Interviewer: The target is the small subunit of bacterial 3-isopropylmalate dehydratase.

Target sequence: MDTPTHTGPDTGPHTRPERKAPGRIWRFGDNVDTDAMAPATQMKGGIEQIARHCLAGLRPEFPATVRPGDLVVGGRHFGVGSSREQAPQALRHLGVAAVIAPSFAGLFYRNALNLGLPALVCADTDKLIDGEHATLDLENAAVVLPDGSRVPCEPIPAFLLDMLRAGGLIQHLKRRLAQQRA

Starting binder: MKIELSDEEKDEIFDEVEKLESGDLFSIVNFVYEKLEELFGVFSDNPTSDSEKKAFLLWRLLEPIMFKYLEKKQ

Here is the predicted structure of the unmutated complex.
Amino acid sequence: MDTPTHTGPDTGPHTRPERKAPGRIWRFGDNVDTDAMAPATQMKGGIEQIARHCLAGLRPEFPATVRPGDLVVGGRHFGVGSSREQAPQALRHLGVAAVIAPSFAGLFYRNALNLGLPALVCADTDKLIDGEHATLDLENAAVVLPDGSRVPCEPIPAFLLDMLRAGGLIQHLKRRLAQQRA
Amino acid sequence: MKIELSDEEKDEIFDEVEKLESGDLFSIVNFVYEKLEELFGVFSDNPTSDSEKKAFLLWRLLEPIMFKYLEKKQ
């Protein structure tokens, strides 16, 4: 059986996370707001119903065809609007691996990271082409393009990486509490 | 910039958290962020490396307060 060598035990698990599966790039424009991600008309239906309408007003095919591991690339002020935590929740529910944008509204940025959705500041989003597949290198804060070139993002401090790996702030704190009792 | 809270600042924020009647953890988190932002001044919504560094400091300062809150609720 000549199958994937990047999962072999002799190479160790630490070499595998840096070769994450590519995800499709989904580009959006400036000022994508929280209502576009979590429409107020869907709030009563819970996160699954909200997610089925996430960004559909901008790209109707997005919630139906997005796959886990895909990347959302926005423009300036991504997440402007209310403090609606359902906006990053919907993206995370759909399996979006990260949102990448030149800037974020501060409340969205904070809510996304606290909920375990990476939000990466990237000045060179023009290099991230809609419909292409790319690999997220979260630890080194870069997007790896199909030709192997890297588009850098602002670095992520080690504490935030640990929080994201735990699944968000609350899961990070609960893990710590369980470890304290052990 | 401010990188640590005094014991008085921690106690004041925790006492205000205890006065909240809400059991919603995200509402409590946002309340603590607002108090920390008051102590550090204003954080801009314009992301820069300084803004991300300030947000990182806020997360680190928030953690012990929220940990104490969760521990008490056990």

Designer: All structures and outcomes here are computed; none comes from a binding measurement.

Interviewer: Is binding preserved, improved or reduced with leucine, glutamate, leucine and valine in place of the binder's Phe26, Tyr33, Glu37 and Phe56, respectively?

Designer: Reduced, by prediction. The first three sit in helix 2 and the last in helix 3. Neither the starting parent nor this variant docks convincingly, so contacts cannot explain the drop.

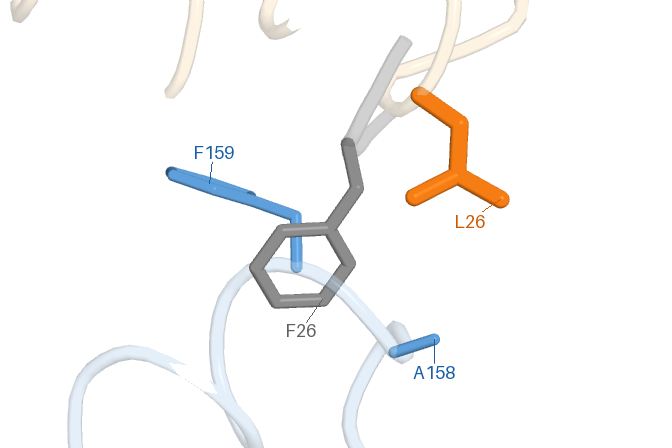
Leucine in place of Phe26 near target Ala158 and Phe159, with the old binder overlaid on the new pose (old side chain gray, new orange, target residues blue). Throughout, dashed lines are the polar contacts of just the one model drawn; a bond that most other predictions lack is treated as absent in the text.

Interviewer: Can I order methionine, glycine, tyrosine and histidine in place of Tyr33, Asn46, Trp59 and Glu63 without losing binding?

Designer: No, predicted binding drops. The mutations span helix 2, the following loop and helix 3, and the binding mode remains uncertain.

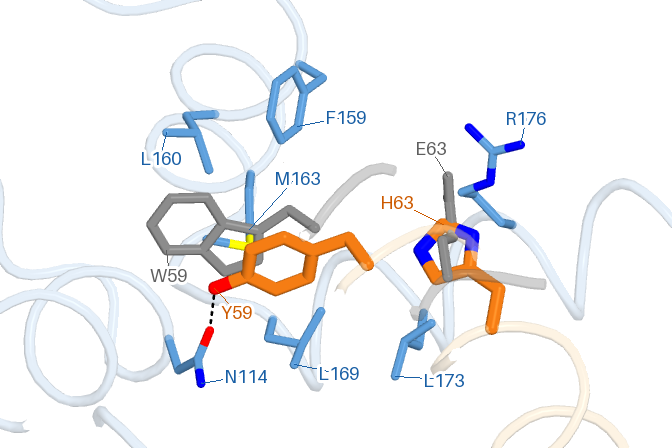
Tyrosine in place of Trp59 and histidine in place of Glu63, with target Phe159, Leu160 and Arg176.

Interviewer: Threonine in place of Asn30: good idea or bad?

Designer: Bad; modelled binding falls. Threonine's branching can disfavor a helix, here helix 2, but there is no reliable complex to check that against.

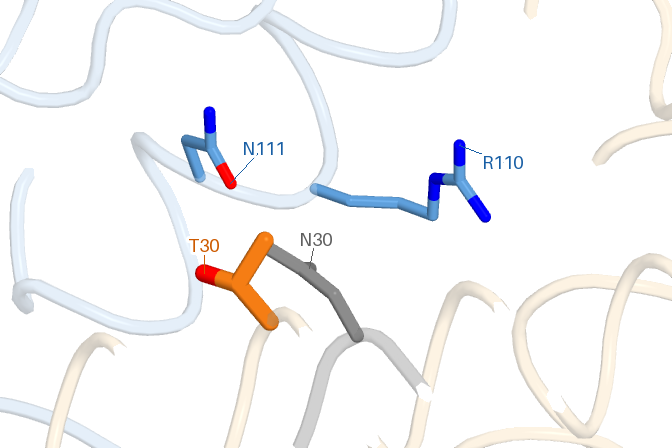
Threonine in place of Asn30, with target Arg110 and Asn111.

Interviewer: Would histidine, isoleucine, phenylalanine and tyrosine in place of Asp45, Phe56, Trp59 and Arg60 make a stronger or weaker candidate?

Designer: Weaker, the predictions suggest. These loop and helix 3 mutations leave the docking unresolved, and the cause is unclear.

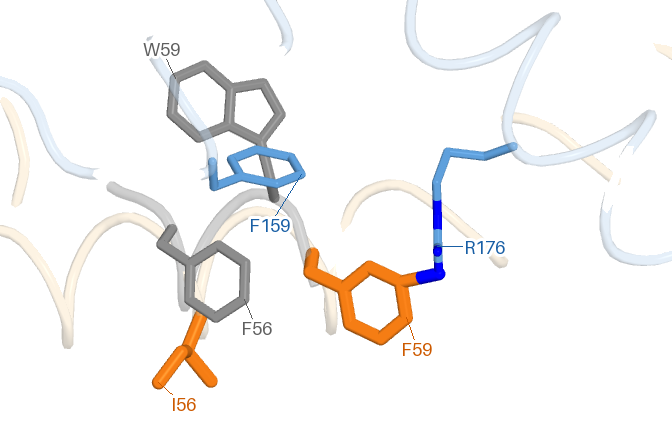
Phenylalanine in place of Trp59 and isoleucine in place of Phe56, with target Phe159 and Arg176, the old binder overlaid on the new pose.

Interviewer: What happens to binding with proline in place of Leu25?

Designer: It is predicted to decline. Proline removes a hydrophobic side chain's reach and constrains the helix 2 backbone, though no trustworthy pose shows whether either matters.

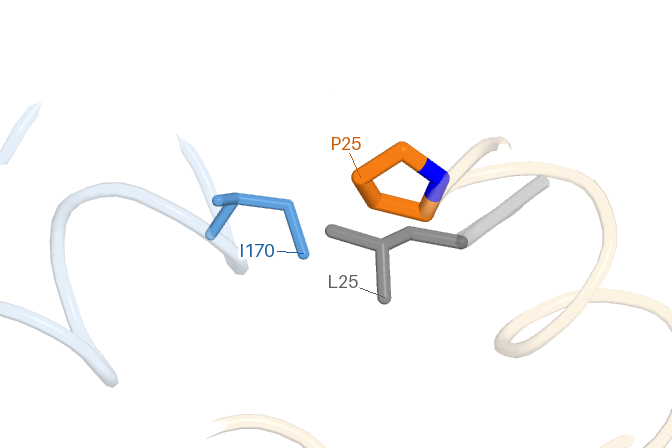
Proline in place of Leu25, with target Ile170.

Interviewer: Is it safe to order valine, glutamate, methionine and lysine in place of Pro47, Lys54, Trp59 and Arg60?

Designer: Yes, predicted binding improves, and this becomes the parent. A defined interface appears. In helix 3, Met59 nestles against the target's Arg110, Leu113, Leu160 and Met163, while Lys60 lies against its Phe159. Val47 and Glu54 make no consistent contact. Flexible methionine may fit this largely hydrophobic patch better than an aromatic ring, but the credit belongs to all four together.

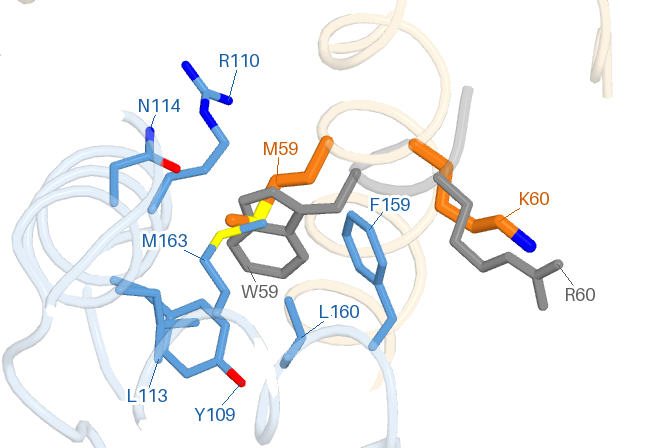
Methionine in place of Trp59 and lysine in place of Arg60, with target Leu113, Phe159, Leu160 and Met163.

Interviewer: How about aspartate in place of Ala55?

Designer: A bad idea; modelled binding drops sharply. In the parent, this helix 3 alanine tucks against the target's Tyr109 and Arg110, whereas the variant has no dependable pose. Despite the nearby arginine, there is probably too little room for a larger, charged group.

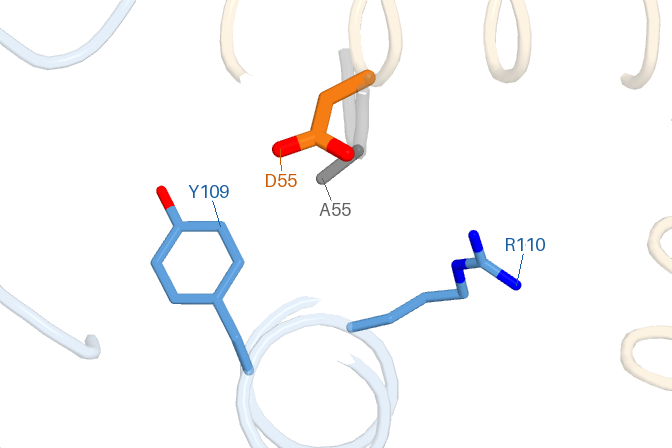
Aspartate in place of Ala55, with target Tyr109 and Arg110.

Interviewer: Stronger or weaker with valine in place of Leu25?

Designer: Much weaker, by prediction. Leu25 rests on the target's Ile170, and with valine the docking becomes uncertain. Greasiness alone seems insufficient: valine, like proline, is shorter than leucine and less suited to a helix.

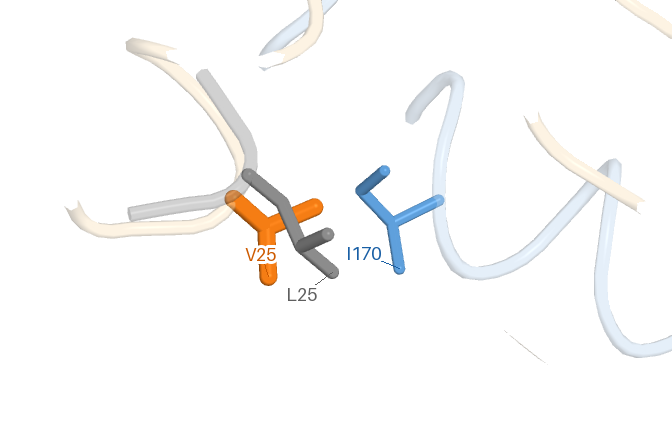
Valine in place of Leu25, with target Ile170.

Interviewer: Does binding hold with threonine, alanine, glutamate and tyrosine in place of Tyr33, Glu37, Lys60 and Phe67?

Designer: No, it is predicted to be greatly reduced, with no credible pose. In the parent, Tyr33 lies against the target's Arg110 and hydrogen-bonds to its Asn114, while Glu37 forms a salt bridge with Arg110. Lys60 contacts target Phe159, and Phe67 covers target Arg176, Leu177 and Gln180. Shorter residues at 33 and 37 probably cannot keep those polar links, but no single mutation can be blamed.

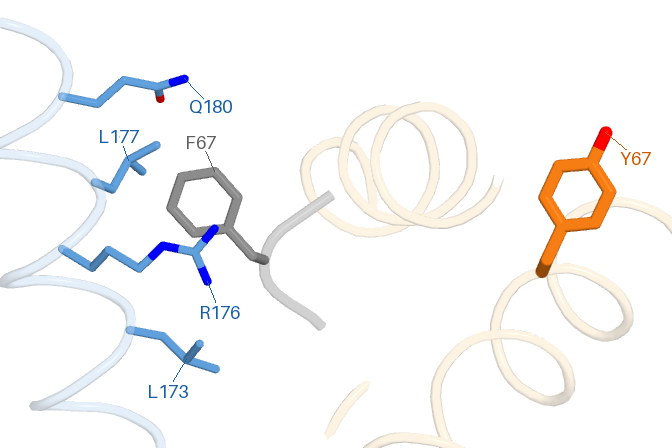
Tyrosine in place of Phe67, with target Arg176, Leu177 and Gln180, the variant overlaid on the parent's pose.

Interviewer: Can I order valine in place of Tyr33 with leucine in place of Met66?

Designer: Expect far poorer binding, and no settled pose. Valine cannot supply the tyrosine's hydrogen bond to target Asn114, and branched leucine may fit target Leu173 less well than Met66 does from helix 3. Either could be responsible.

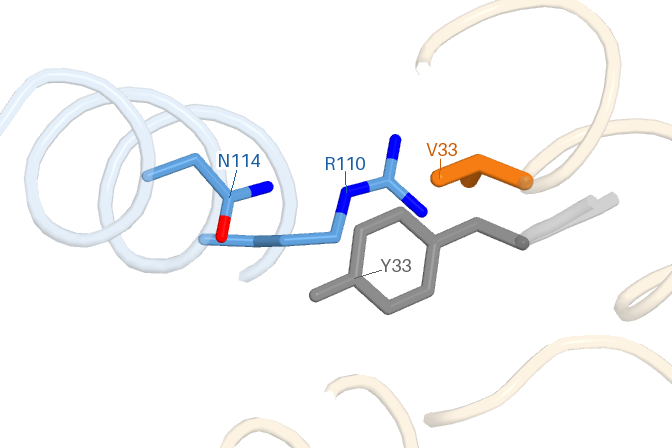
Valine in place of Tyr33, with target Arg110 and Asn114.

Interviewer: Phenylalanine in place of Leu25 and arginine in place of Met66: good or bad?

Designer: Bad; computed affinity falls steeply and the binder no longer docks reliably. The parent's residues meet the target's Ile170 and Leu173, both aliphatic. A ring may fit the first poorly, and a charge may be unwelcome beside the second.

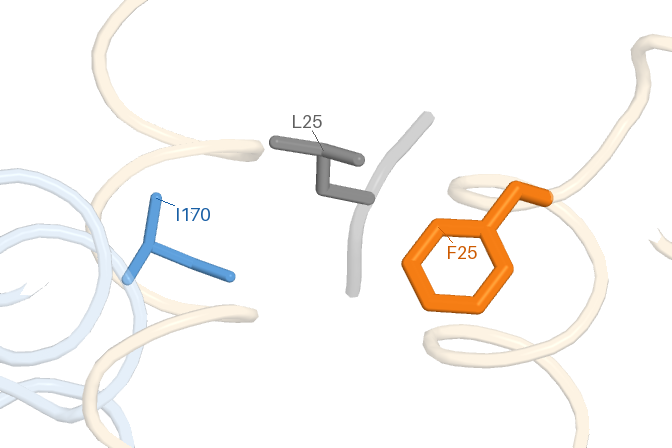
Phenylalanine in place of Leu25, with target Ile170, the variant overlaid on the parent's pose.

Interviewer: Would threonine in place of Ser44 and phenylalanine in place of Val47 be stronger or weaker?

Designer: Neither; the prediction is about the same, so the parent stays. In the loop, Ser44 makes backbone hydrogen bonds with the target's Gly106 and Leu107. Threonine keeps the Leu107 bond and sits against both, while Phe47 only grazes target Val80. Reliance on the backbone may explain this tolerance.

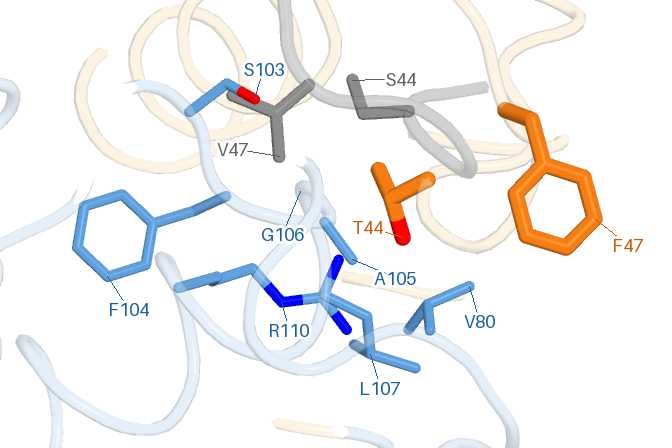
Threonine in place of Ser44 and phenylalanine in place of Val47, with target Val80, Gly106 and Leu107.

Interviewer: Is binding preserved, improved or reduced with valine in place of Phe26?

Designer: Improved, by prediction, and valine is carried forward. Phe26 presses from helix 2 against the target's Leu115 and Ile170, whereas valine just brushes its Glu85 and Ile170. Lighter contact doesn't itself explain a gain; perhaps the ring hinders the seating of its neighbors. Leucine appears here only alongside other mutations, so it says little about size.

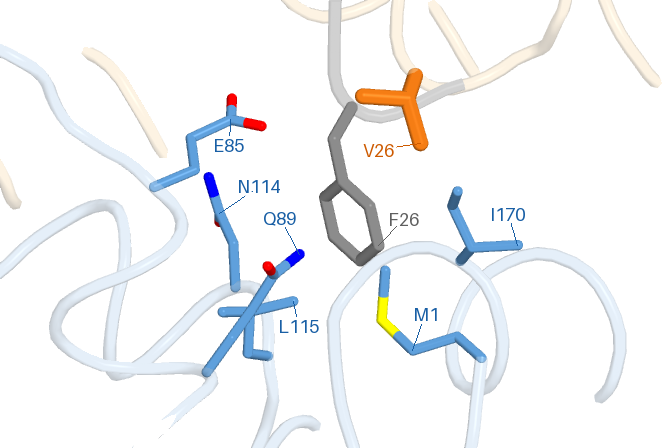
Valine in place of Phe26, with target Glu85, Leu115 and Ile170.

Interviewer: Can I safely order asparagine in place of Asp45 and leucine in place of Glu52?

Designer: Yes, modelled binding improves, making this the parent. Asp45 leans on target Leu107; Asn45 instead makes a backbone hydrogen bond with target Gly106. In helix 3, Leu52 gives up the glutamate's hydrogen bond to the target's Phe104 backbone, keeps contact with its Tyr109 and Val121, and reaches its Glu154. Leucine plausibly suits that partly hydrophobic spot, though the pair shares the credit.

The loop's contacts also shift. Binder Phe43 gains a backbone hydrogen bond with target Leu107, and binder Asn46 a hydrogen bond to target His77. Meanwhile, the binder's Val47 leaves target His77 and Val80, and its Glu37 loses the salt bridge with Arg110.

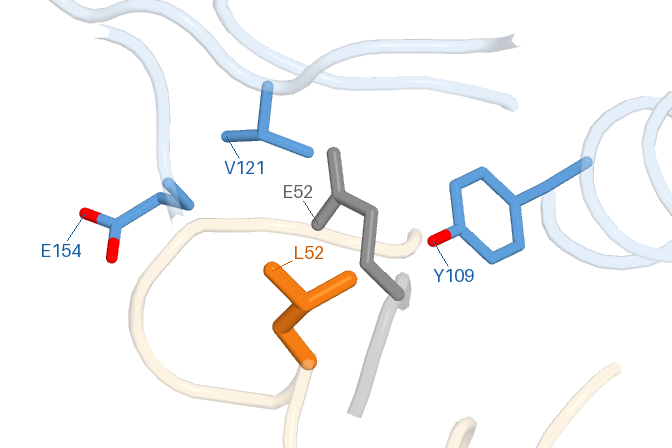
Leucine in place of Glu52, with target Tyr109, Val121 and Glu154, the old binder overlaid on the new pose.

Interviewer: What about glutamine, tyrosine, methionine and aspartate in place of Asn45, Glu63, Leu70 and Glu71?

Designer: A bad idea; predicted binding plunges and the pose becomes doubtful. The parent's Asn45 bonds to target Gly106. Along helix 3, Glu63 forms a salt bridge with target Arg176, Leu70 meets target Leu177, and Glu71 skims the surface. Losing the salt bridge is a plausible cause, but it isn't isolated.

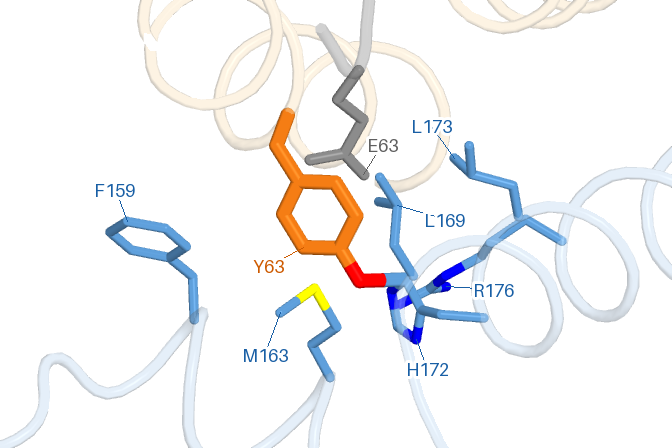
Tyrosine in place of Glu63, with target Leu173 and Arg176.

Interviewer: Stronger or weaker with phenylalanine in place of Tyr33 and glutamine in place of Glu63?

Designer: Far weaker in the predictions, with no convincing pose. Both keep roughly the same shape, but one removes the hydroxyl that can bond to target Asn114 and the other the charge that pairs with target Arg176. That suggests at least one of these polar links matters greatly.

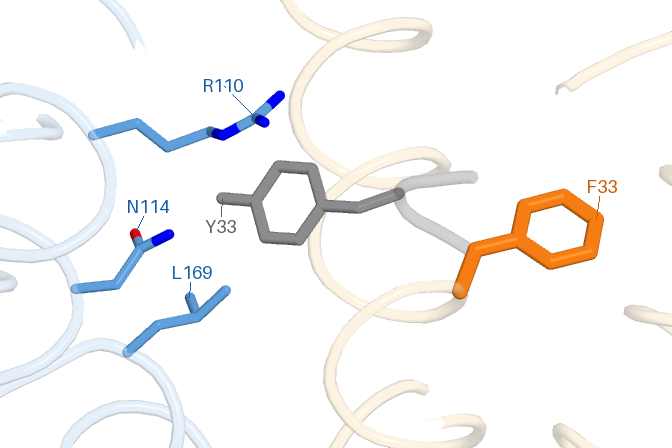
Phenylalanine in place of Tyr33, with target Arg110, Asn114 and Leu169.

Interviewer: Which design is best overall?

Designer: The parent carrying Val26, Asn45, Val47, Leu52, Glu54, Met59 and Lys60. It has a confidently modelled interface and is predicted to bind far better than the start.

Final binder: MKIELSDEEKDEIFDEVEKLESGDLVSIVNFVYEKLEELFGVFSNNVTSDSLKEAFLLMKLLEPIMFKYLEKKQ

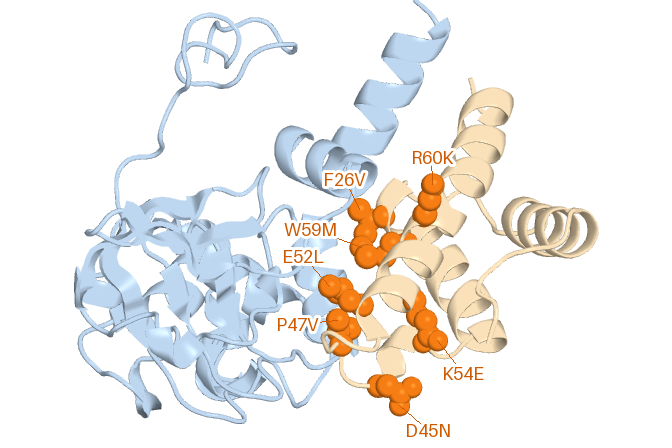
The final complex, with the target pale blue, the binder pale orange and side chains that differ from the start as orange spheres.

Interviewer: What does this target want from a binder?

Designer: The predictions favor a well-fitted hydrophobic face. On helix 2, that means Leu25 and a compact Val26 against target Ile170. On helix 3, it means Leu52 at target Tyr109 and Val121, Phe56 and Met59 around target Leu160, and Met66, Phe67 and Leu70 along target Leu173 and Leu177. The binder's loop adds backbone hydrogen bonds to target Phe104, Gly106 and Leu107.

They also favor keeping Tyr33 for target Asn114 and Glu63 for target Arg176, although neither is ever mutated alone. The clearest things to avoid are aspartate at binder position 55, proline or valine at 25, and the original bulky ring at 26.